# Mutating a nanobody against a mercury resistance regulator

The target is the mercuric resistance operon regulatory protein from Alphaproteobacteria, and the sequence used may represent one domain of it. The binder, a nanobody, sits on a site made of loops and neighbouring helices, where hydrophobic side chains lie among charged ones.

Target sequence: MIAIGEASRRSGVGIETIRYYEREGVVPRPVRAANNRRLYSEDDVGRLRFLKRCRDLGFPLADAKALLELSHRDDDECQSVKTIAERHTAKVREKIEELQRLEAALAELTRNCSDGNVSCPMLNRLSR

Starting nanobody: EVQLVESGGGLVQAGGSLRLSCVASGIKRPSRQMAWYRQPPGNERDWVATIYDDETYYADSVKGRFTVSRDNAKNTLYLQMNSLEPEDTATYYCWDHLRMIWGQGTLVTVSS

Folding the sequences together gives this model.
């Protein structure tokens, strides 16, 4: 088992976020060694990394927790996973559209800087 | 459906021993990390012992008296409780750390 600092480095989850997840019951509380030191298993790190990846994909924490619980089941929970995934796919599609608009605005800003500075259409697009 | 079922609880006199079992059903592979917790009457659930692969960890209050072990071929987690004290009276729960599921609990009562 490893200490919280190494668990943070291996998972990509910040130490304060790890403590928050423990307090909120998103992840189980760690084993406590002598002098109250937190110890984390490979499974703990894997769980934290899974949550990090879900959060980076835009899942709300509640959905990330639900997906984590389903991912470790040995039974057939495909219907529950499908429902969560389809709902989130729609949200991801919206995010892709937003990022595509940003990409276009950045390209326009770069071109406008090359053509002389007239106005800042990128700021207008981002504010909408 | 994955289920954890504890057994082996009961009434025992102080100084006595009990062996708890927790059988996991519906699993495809054993969890590397399993634990025992206990909930004394009117109190929160407290950590007792953890097994992670070949490593074992114990709460200070049970160290030297309790031994956690397992048999992966039987998907069974064990807690050997020796030198029991009235303060050990609680409902004991098995915890699968990978799947984040609890067993139903088994009551241990230690009379003085």
């Amino acid at each position: 088992m490893i200490a919280i600092g190494e668990a943070s480095r291996r998972s990509g989850v910040g130490i304060e976020t790890i403590r928050y997840y423990e307090r909120e019951g998103v992840v189980p509380r760690p084993v406590r060694a002598a002098n109250n030191r937190r110890l984390y298993s490979e499974d703990d790190v894997g769980r934290l990394r899974f949550l990090k990846r879900c959060r980076d994909l835009g899942f709300p924490l509640a959905d990330a927790k639900a997906l984590l619980e389903l991912s470790h089941r040995d039974d057939d929970e495909c219907q529950s996973v499908k429902t969560i995934a389809e709902r989130h796919t729609a949200k991801v599609r919206e995010k892709i559209e937003e990022l595509q608009r940003l990409e276009a605005a950045l390209a326009e800003l770069t071109r406008n800087c090359s053509d002389g500075n007239v106005s800042c259409p990128m700021l207008n697009r981002l504010s909408r | 459906e994955v289920q954890l079922v504890e057994s082996g609880g009961g009434l025992v006199q102080a100084g006595g021993s009990l062996r708890l079992s927790c059988v996991a059903s519906g699993i495809k592979r054993p969890s590397r990390q399993m634990a025992w917790y206990r909930q004394p009457p009117g109190n929160e659930r407290d950590w007792v012992a953890t097994i992670y692969d070949d490593e074992t960890y114990y709460a200070d209050s049970v160290k030297g008296r309790f031994t956690v072990s397992r048999d992966n071929a039987k998907n069974t987690l064990y807690l050997q409780m020796n030198s029991l004290e009235p303060e050990d009276t609680a409902t004991y729960y098995c915890w699968d750390h990978l799947r984040m599921i609890w067993g139903q609990g088994t009551l241990v009562t230690v009379s003085s």

All structures and changes in binding described here come from computation, not experiment. Residues are numbered sequentially along each chain, not by an antibody scheme. Each round mutates the best design so far and is compared with it.

## Round 1: R32W

R32W in CDR1 sends computed binding sharply down. The original arginine forms a salt bridge with target E42, whereas the tryptophan variant cannot be placed reliably on the target. Lost charge and added bulk are both plausible causes.

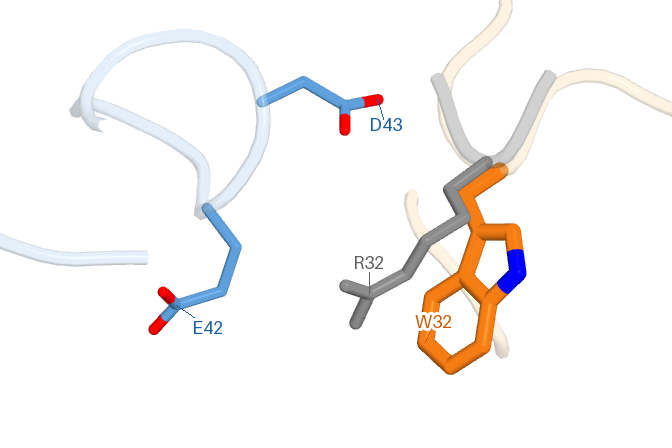
R32W beside target E42 and D43, with the old side chain in gray, the new one in orange and target residues in blue. Throughout, dashed lines are the polar contacts of just the one model drawn; the description keeps to bonds found in a majority of the models.

## Round 2: T50D

With T50D in CDR2, computed binding stays about the same. Aspartate rests against target V31 just as threonine does, so this contact appears to tolerate a small charged residue. The mutation is not kept.

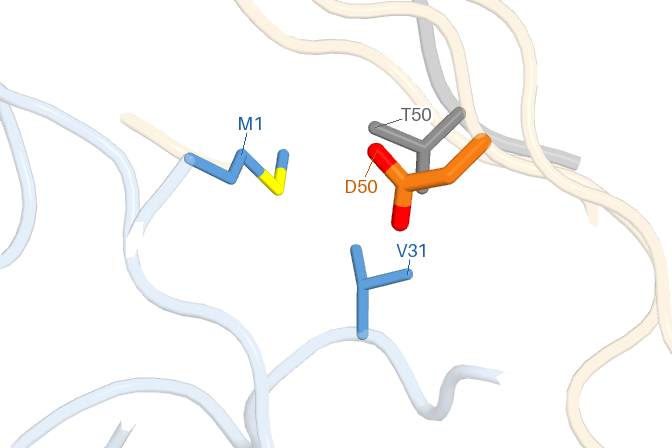
T50D with target M1 and V31.

## Round 3: I27V and H97Y

When I27V in CDR1 is paired with H97Y in CDR3, computed binding goes far down. Binder I27 only grazes target D74, but H97 lies against target P28 and D44, hydrogen-bonds to D44, and bonds through its backbone to R47. The variant yields no trustworthy complex. Tyrosine may be too large here, although the two mutations are not separated.

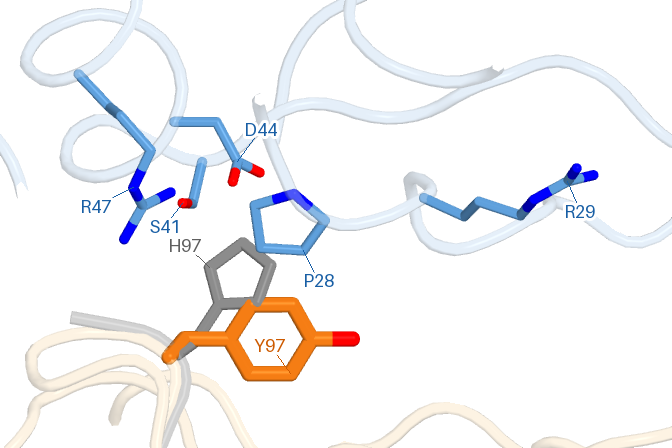
H97Y among target P28, R29, S41, D44 and R47.

## Round 4: Q33V

Q33V in CDR1 brings computed binding down. Glutamine hydrogen-bonds to target S41, while the shorter, nonpolar valine only skims target M1, V31 and S41. The missing hydrogen bond is the likely cost.

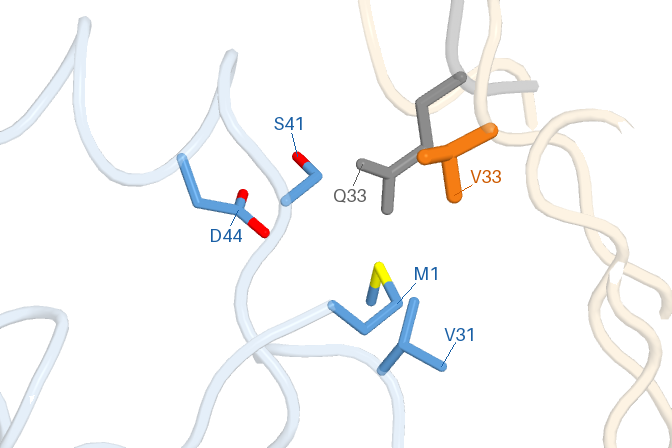
Q33V with target M1, V31, S41 and D44.

## Round 5: K28Q, Q33R and L98N

Combining K28Q and Q33R in CDR1 with L98N in CDR3 drives computed binding steeply down. Beforehand, binder K28 and L98 make backbone hydrogen bonds to target D74 and R47, respectively, and Q33 bonds to target S41. The variant's position on the target is uncertain, so the loss cannot be traced to any one contact.

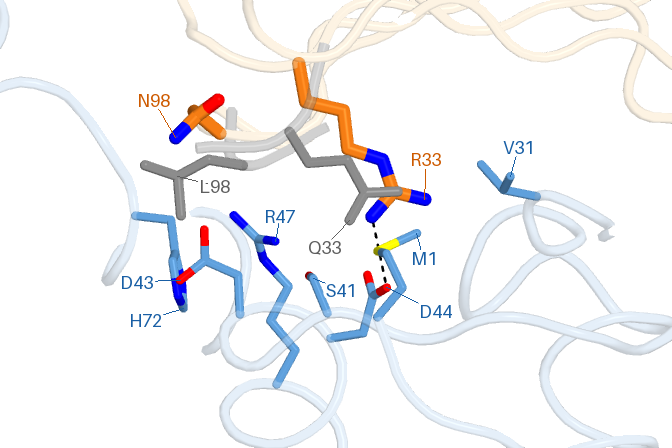
Q33R and L98N with target residues including S41, R47 and H72.

## Round 6: I27F and K28S

The CDR1 mutations I27F and K28S leave computed binding essentially unchanged. Phenylalanine, like isoleucine, hardly reaches target D74. Serine keeps the backbone hydrogen bond to D74 and replaces lysine's packing with a side-chain hydrogen bond, apparently an even exchange. Neither is retained.

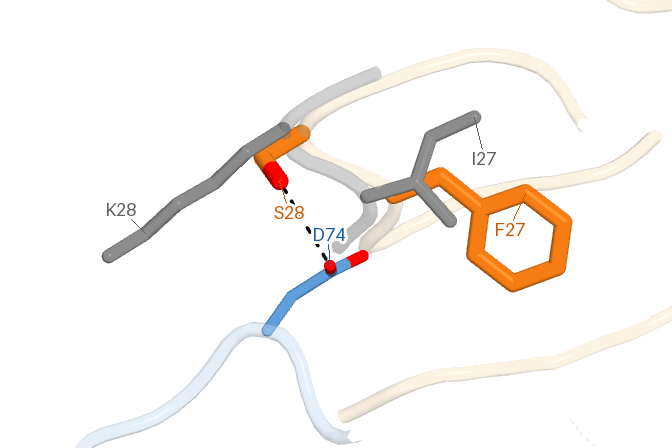
K28S and I27F near target D74.

## Round 7: R32V

After R32V in CDR1, computed binding goes down. Valine gives up the salt bridge to target E42 and finds no lasting contact in its place. The drop is smaller than with tryptophan, suggesting that losing the charge is costly and that a bulky ring adds to the cost.

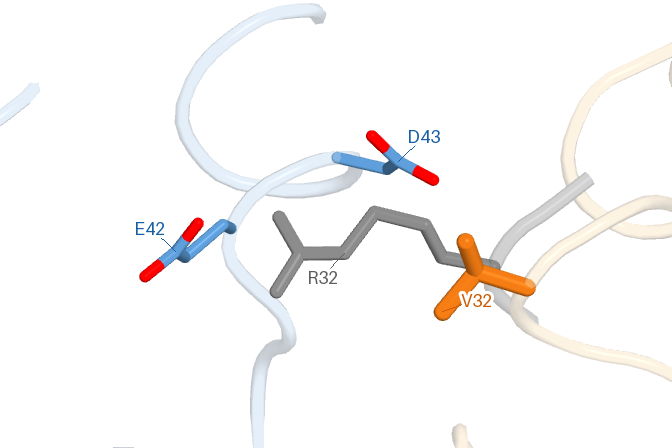
R32V near target E42 and D43.

## Round 8: R29L, R32G and L98I

R29L and R32G in CDR1, together with L98I in CDR3, take computed binding down. Binder position 29 loses a faint contact with target D74, and glycine removes the bridge to target E42. Isoleucine makes backbone hydrogen bonds to target R47 and H72 but lacks leucine's packing against H72. Binder K28 also lets go of D74, so several losses may contribute.

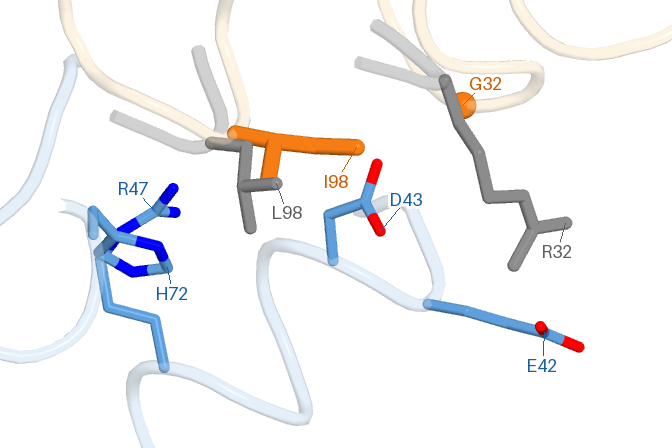
L98I and R32G with target E42, D43, R47 and H72.

## Round 9: H97L

With H97L alone in CDR3, computed binding goes down sharply. No dependable model of the complex emerges, but leucine's side chain cannot reproduce histidine's hydrogen bond to target D44. This suggests that the position needs a polar partner for the carboxylate.

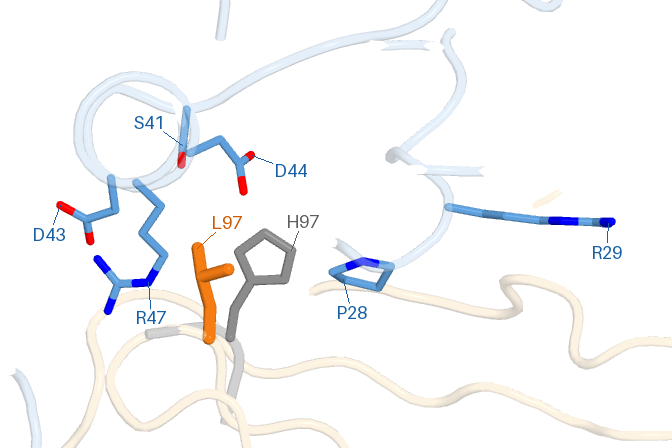
H97L with target residues including P28, D44 and R47.

## Round 10: T50L

T50L in CDR2 holds computed binding roughly level. Leucine keeps the contact with target V31 and reaches target M1, but binder Y57 loses its own packing against V31. Gain and loss may cancel, and the starting nanobody remains the best design so far.

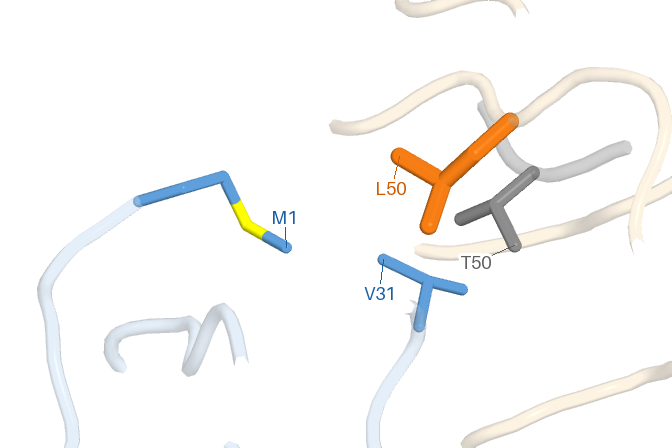
T50L beside target M1 and V31.

## Round 11: R29S and L98Y

With R29S in CDR1 and L98Y in CDR3, computed binding goes up. Serine brushes target D74 as arginine does, and tyrosine preserves leucine's backbone hydrogen bond to target R47 and its packing against H72. These unchanged contacts do not explain the gain or assign it to either mutation. Both are carried forward.

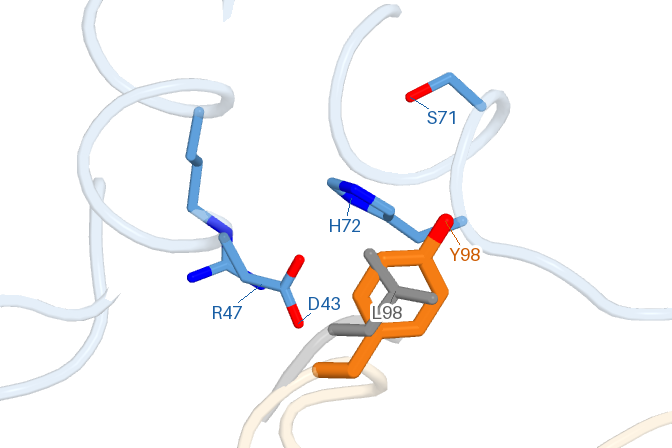
L98Y with target D43, R47, S71 and H72.

## Round 12: E55K, H97N and M100Y

E55K in CDR2, joined by H97N and M100Y in CDR3, moves computed binding up. Position 55 loses a marginal contact with target M1. Asparagine gives up histidine's packing against target P28, but keeps the hydrogen bonds to D44 and R47 and adds a side-chain bond to R47. Where methionine lies against target V27 and P28, tyrosine contacts R47, L68 and E69 and bonds to the backbone of V26.

The framework also engages: binder Y37 meets target P28 and bonds to the backbone of target R29, with which binder D46 forms a salt bridge. Binder Y52 loses its bond to the target E42 backbone. The broader interface may account for the gain, though no mutation is isolated. All three are kept.

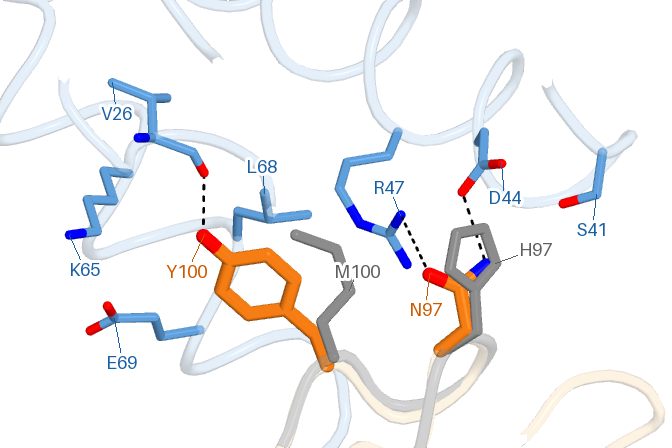
M100Y and H97N, with the old binder laid onto the new pose, near target V26, D44, R47, L68 and E69.

## Round 13: Y52W, R99Y and Y100F

Y52W in CDR2 with R99Y and Y100F in CDR3 makes little difference to computed binding. Tryptophan retains target M1 but loses S41, and position 99 only grazes target H72 with either residue. Phenylalanine lacks the bond to target V26, yet keeps tyrosine's packing and adds P28 and H72, hinting that the ring matters more than the hydroxyl. None is adopted.

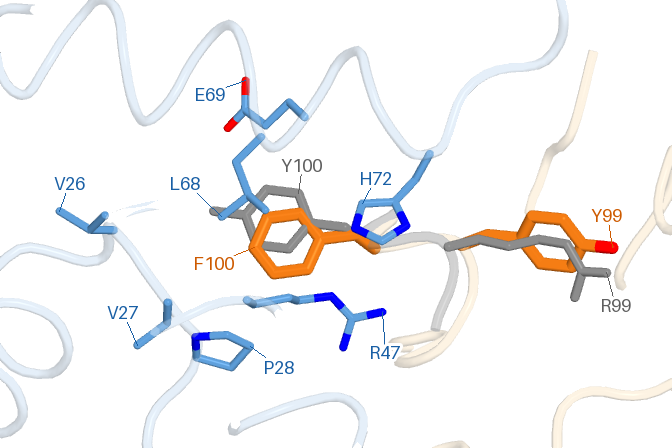
Y100F and R99Y with target residues including V26, P28, L68 and H72.

## Round 14: Y57A, Y98F and Y100F

Under Y57A in CDR2 plus Y98F and Y100F in CDR3, computed binding goes far down. Binder Y57 covers target M1, V31 and L39, whereas alanine scarcely reaches V31. Binder F98 makes a backbone bond to target R47 where tyrosine's contacts are now faint, and F100 stays well packed without the V26 bond. The lost ring at 57 is therefore the likeliest cause, though not an isolated one.

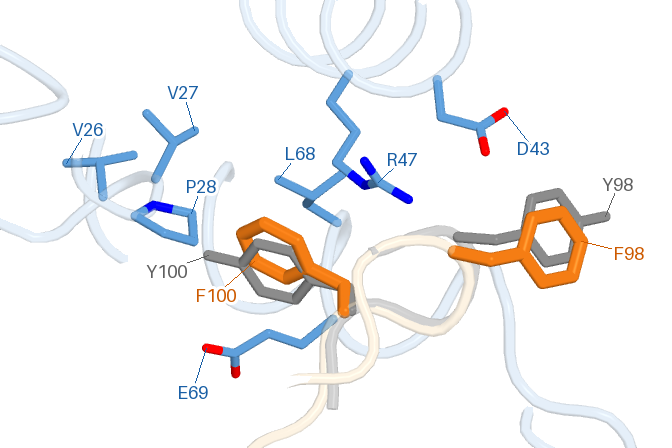
Y100F and Y98F with target residues including P28, D43, R47 and L68.

## Round 15: Y100Q

Y100Q in CDR3 pulls computed binding down by a wide margin. Glutamine hydrogen-bonds to target R47 and still lies against R47 and L68, but loses the contacts with V26 and E69. Because phenylalanine also lacks the V26 bond and is tolerated in round 13, the missing aromatic surface is the more probable explanation.

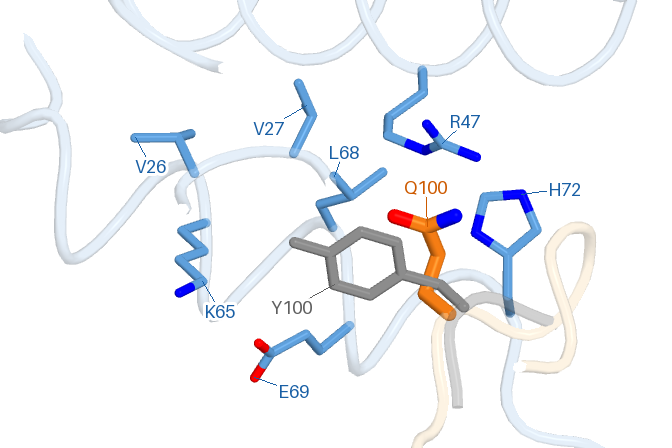
Y100Q with target residues including V26, R47, L68 and E69.

## Round 16: Y57K

With Y57K in CDR2, computed binding goes steeply down. Lysine touches the same target residues as tyrosine, M1, V31 and L39, so the contacts alone do not explain the result. A flexible, charged chain is presumably a poor substitute for a flat ring on this hydrophobic patch.

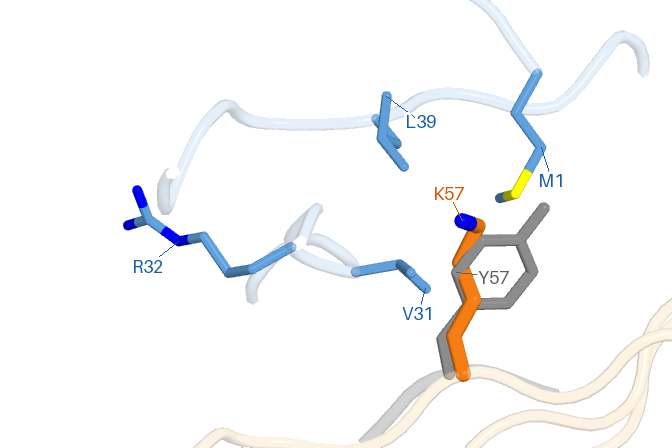
Y57K beside target M1, V31, R32 and L39.

## Round 17: R99Q

R99Q in CDR3 sends computed binding up. Arginine, salt-bridged to target D74 in the starting complex, by now only brushes H72. Glutamine hydrogen-bonds to the backbone of target R73 and D74 and to the D74 side chain, rests against D74, and bonds through its own backbone to H72. An amide both donates and accepts hydrogen bonds, which probably suits this loop.

Nearby, binder Y98 gains contact with target R73, and binder Y100 and I101 with H72, although Y100 loses its bond to target V26. The mutation is kept.

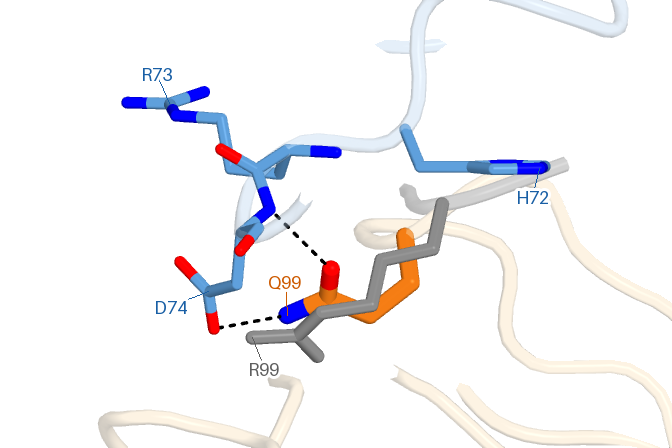
R99Q with target H72, R73 and D74.

## Round 18: I27T

I27T in CDR1 leaves computed binding about where it is. Threonine, like isoleucine, makes only glancing contact with target D74, consistent with a position at the rim of the interface. Isoleucine stays.

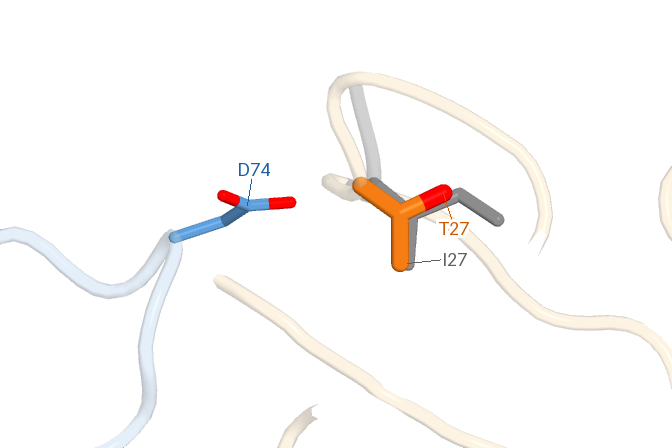
I27T near target D74.

## Round 19: Y57E, Y98I and Y100V

Y57E in CDR2 with Y98I and Y100V in CDR3 takes computed binding far down. Glutamate keeps only V31 of the target's hydrophobic patch, isoleucine trades target R47 and R73 for D43, and valine loses target P28, R47 and L68. Binder V2 and K28 also stop packing against target D74. New bonds, including a salt bridge from binder R32 to target D43, evidently do not offset the removal of three rings.

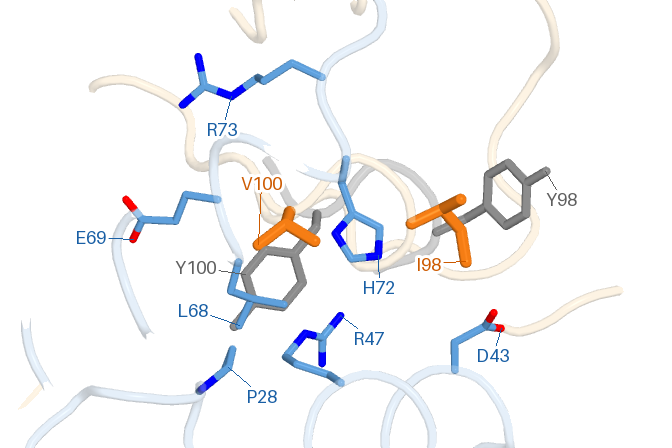
Y100V and Y98I with target residues including P28, D43, R47, L68 and R73.

## The resulting design

The best design overall comes from round 17. It carries R29S, E55K, H97N, L98Y, R99Q and M100Y, and its computed binding is far above that of the starting nanobody, with a confidently predicted interface.

Final sequence: EVQLVESGGGLVQAGGSLRLSCVASGIKSPSRQMAWYRQPPGNERDWVATIYDDKTYYADSVKGRFTVSRDNAKNTLYLQMNSLEPEDTATYYCWDNYQYIWGQGTLVTVSS

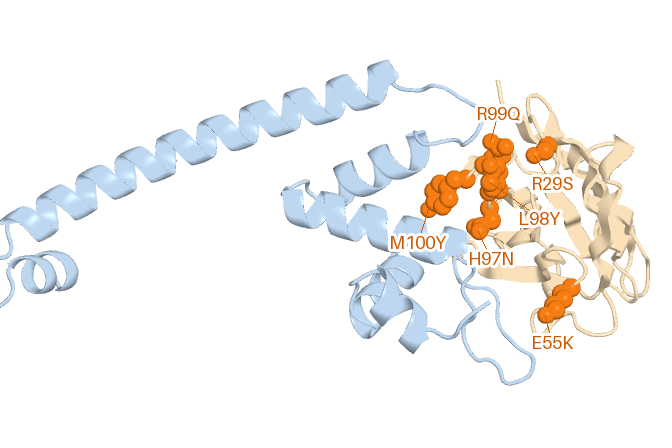
The final complex, with the target in pale blue, the binder in pale orange and side chains that differ from the start as orange spheres.

## What this target wants from a binder

The predictions favor aromatic rings at two binder positions: 57, over target M1, V31 and L39, and 100, against target P28, R47, L68 and E69. They also favor well-placed polar side chains, namely asparagine or histidine at 97 for target D44, glutamine at 99 for the target loop from H72 to D74, and glutamine at 33 for target S41. Binder Y98 adds a backbone bond to target R47, while framework Y37 and D46 engage target R29.

Arginine is preferred at binder position 32, although its early salt bridge is absent from the final model. Positions 27 and 50 tolerate varied side chains, and the separate value of S29 and K55 is unknown. The changes to avoid, for predicted binding, are small or charged residues at 57, loss of the ring at 100, leucine or possibly tyrosine at 97, and nonpolar replacements at 32 and 33.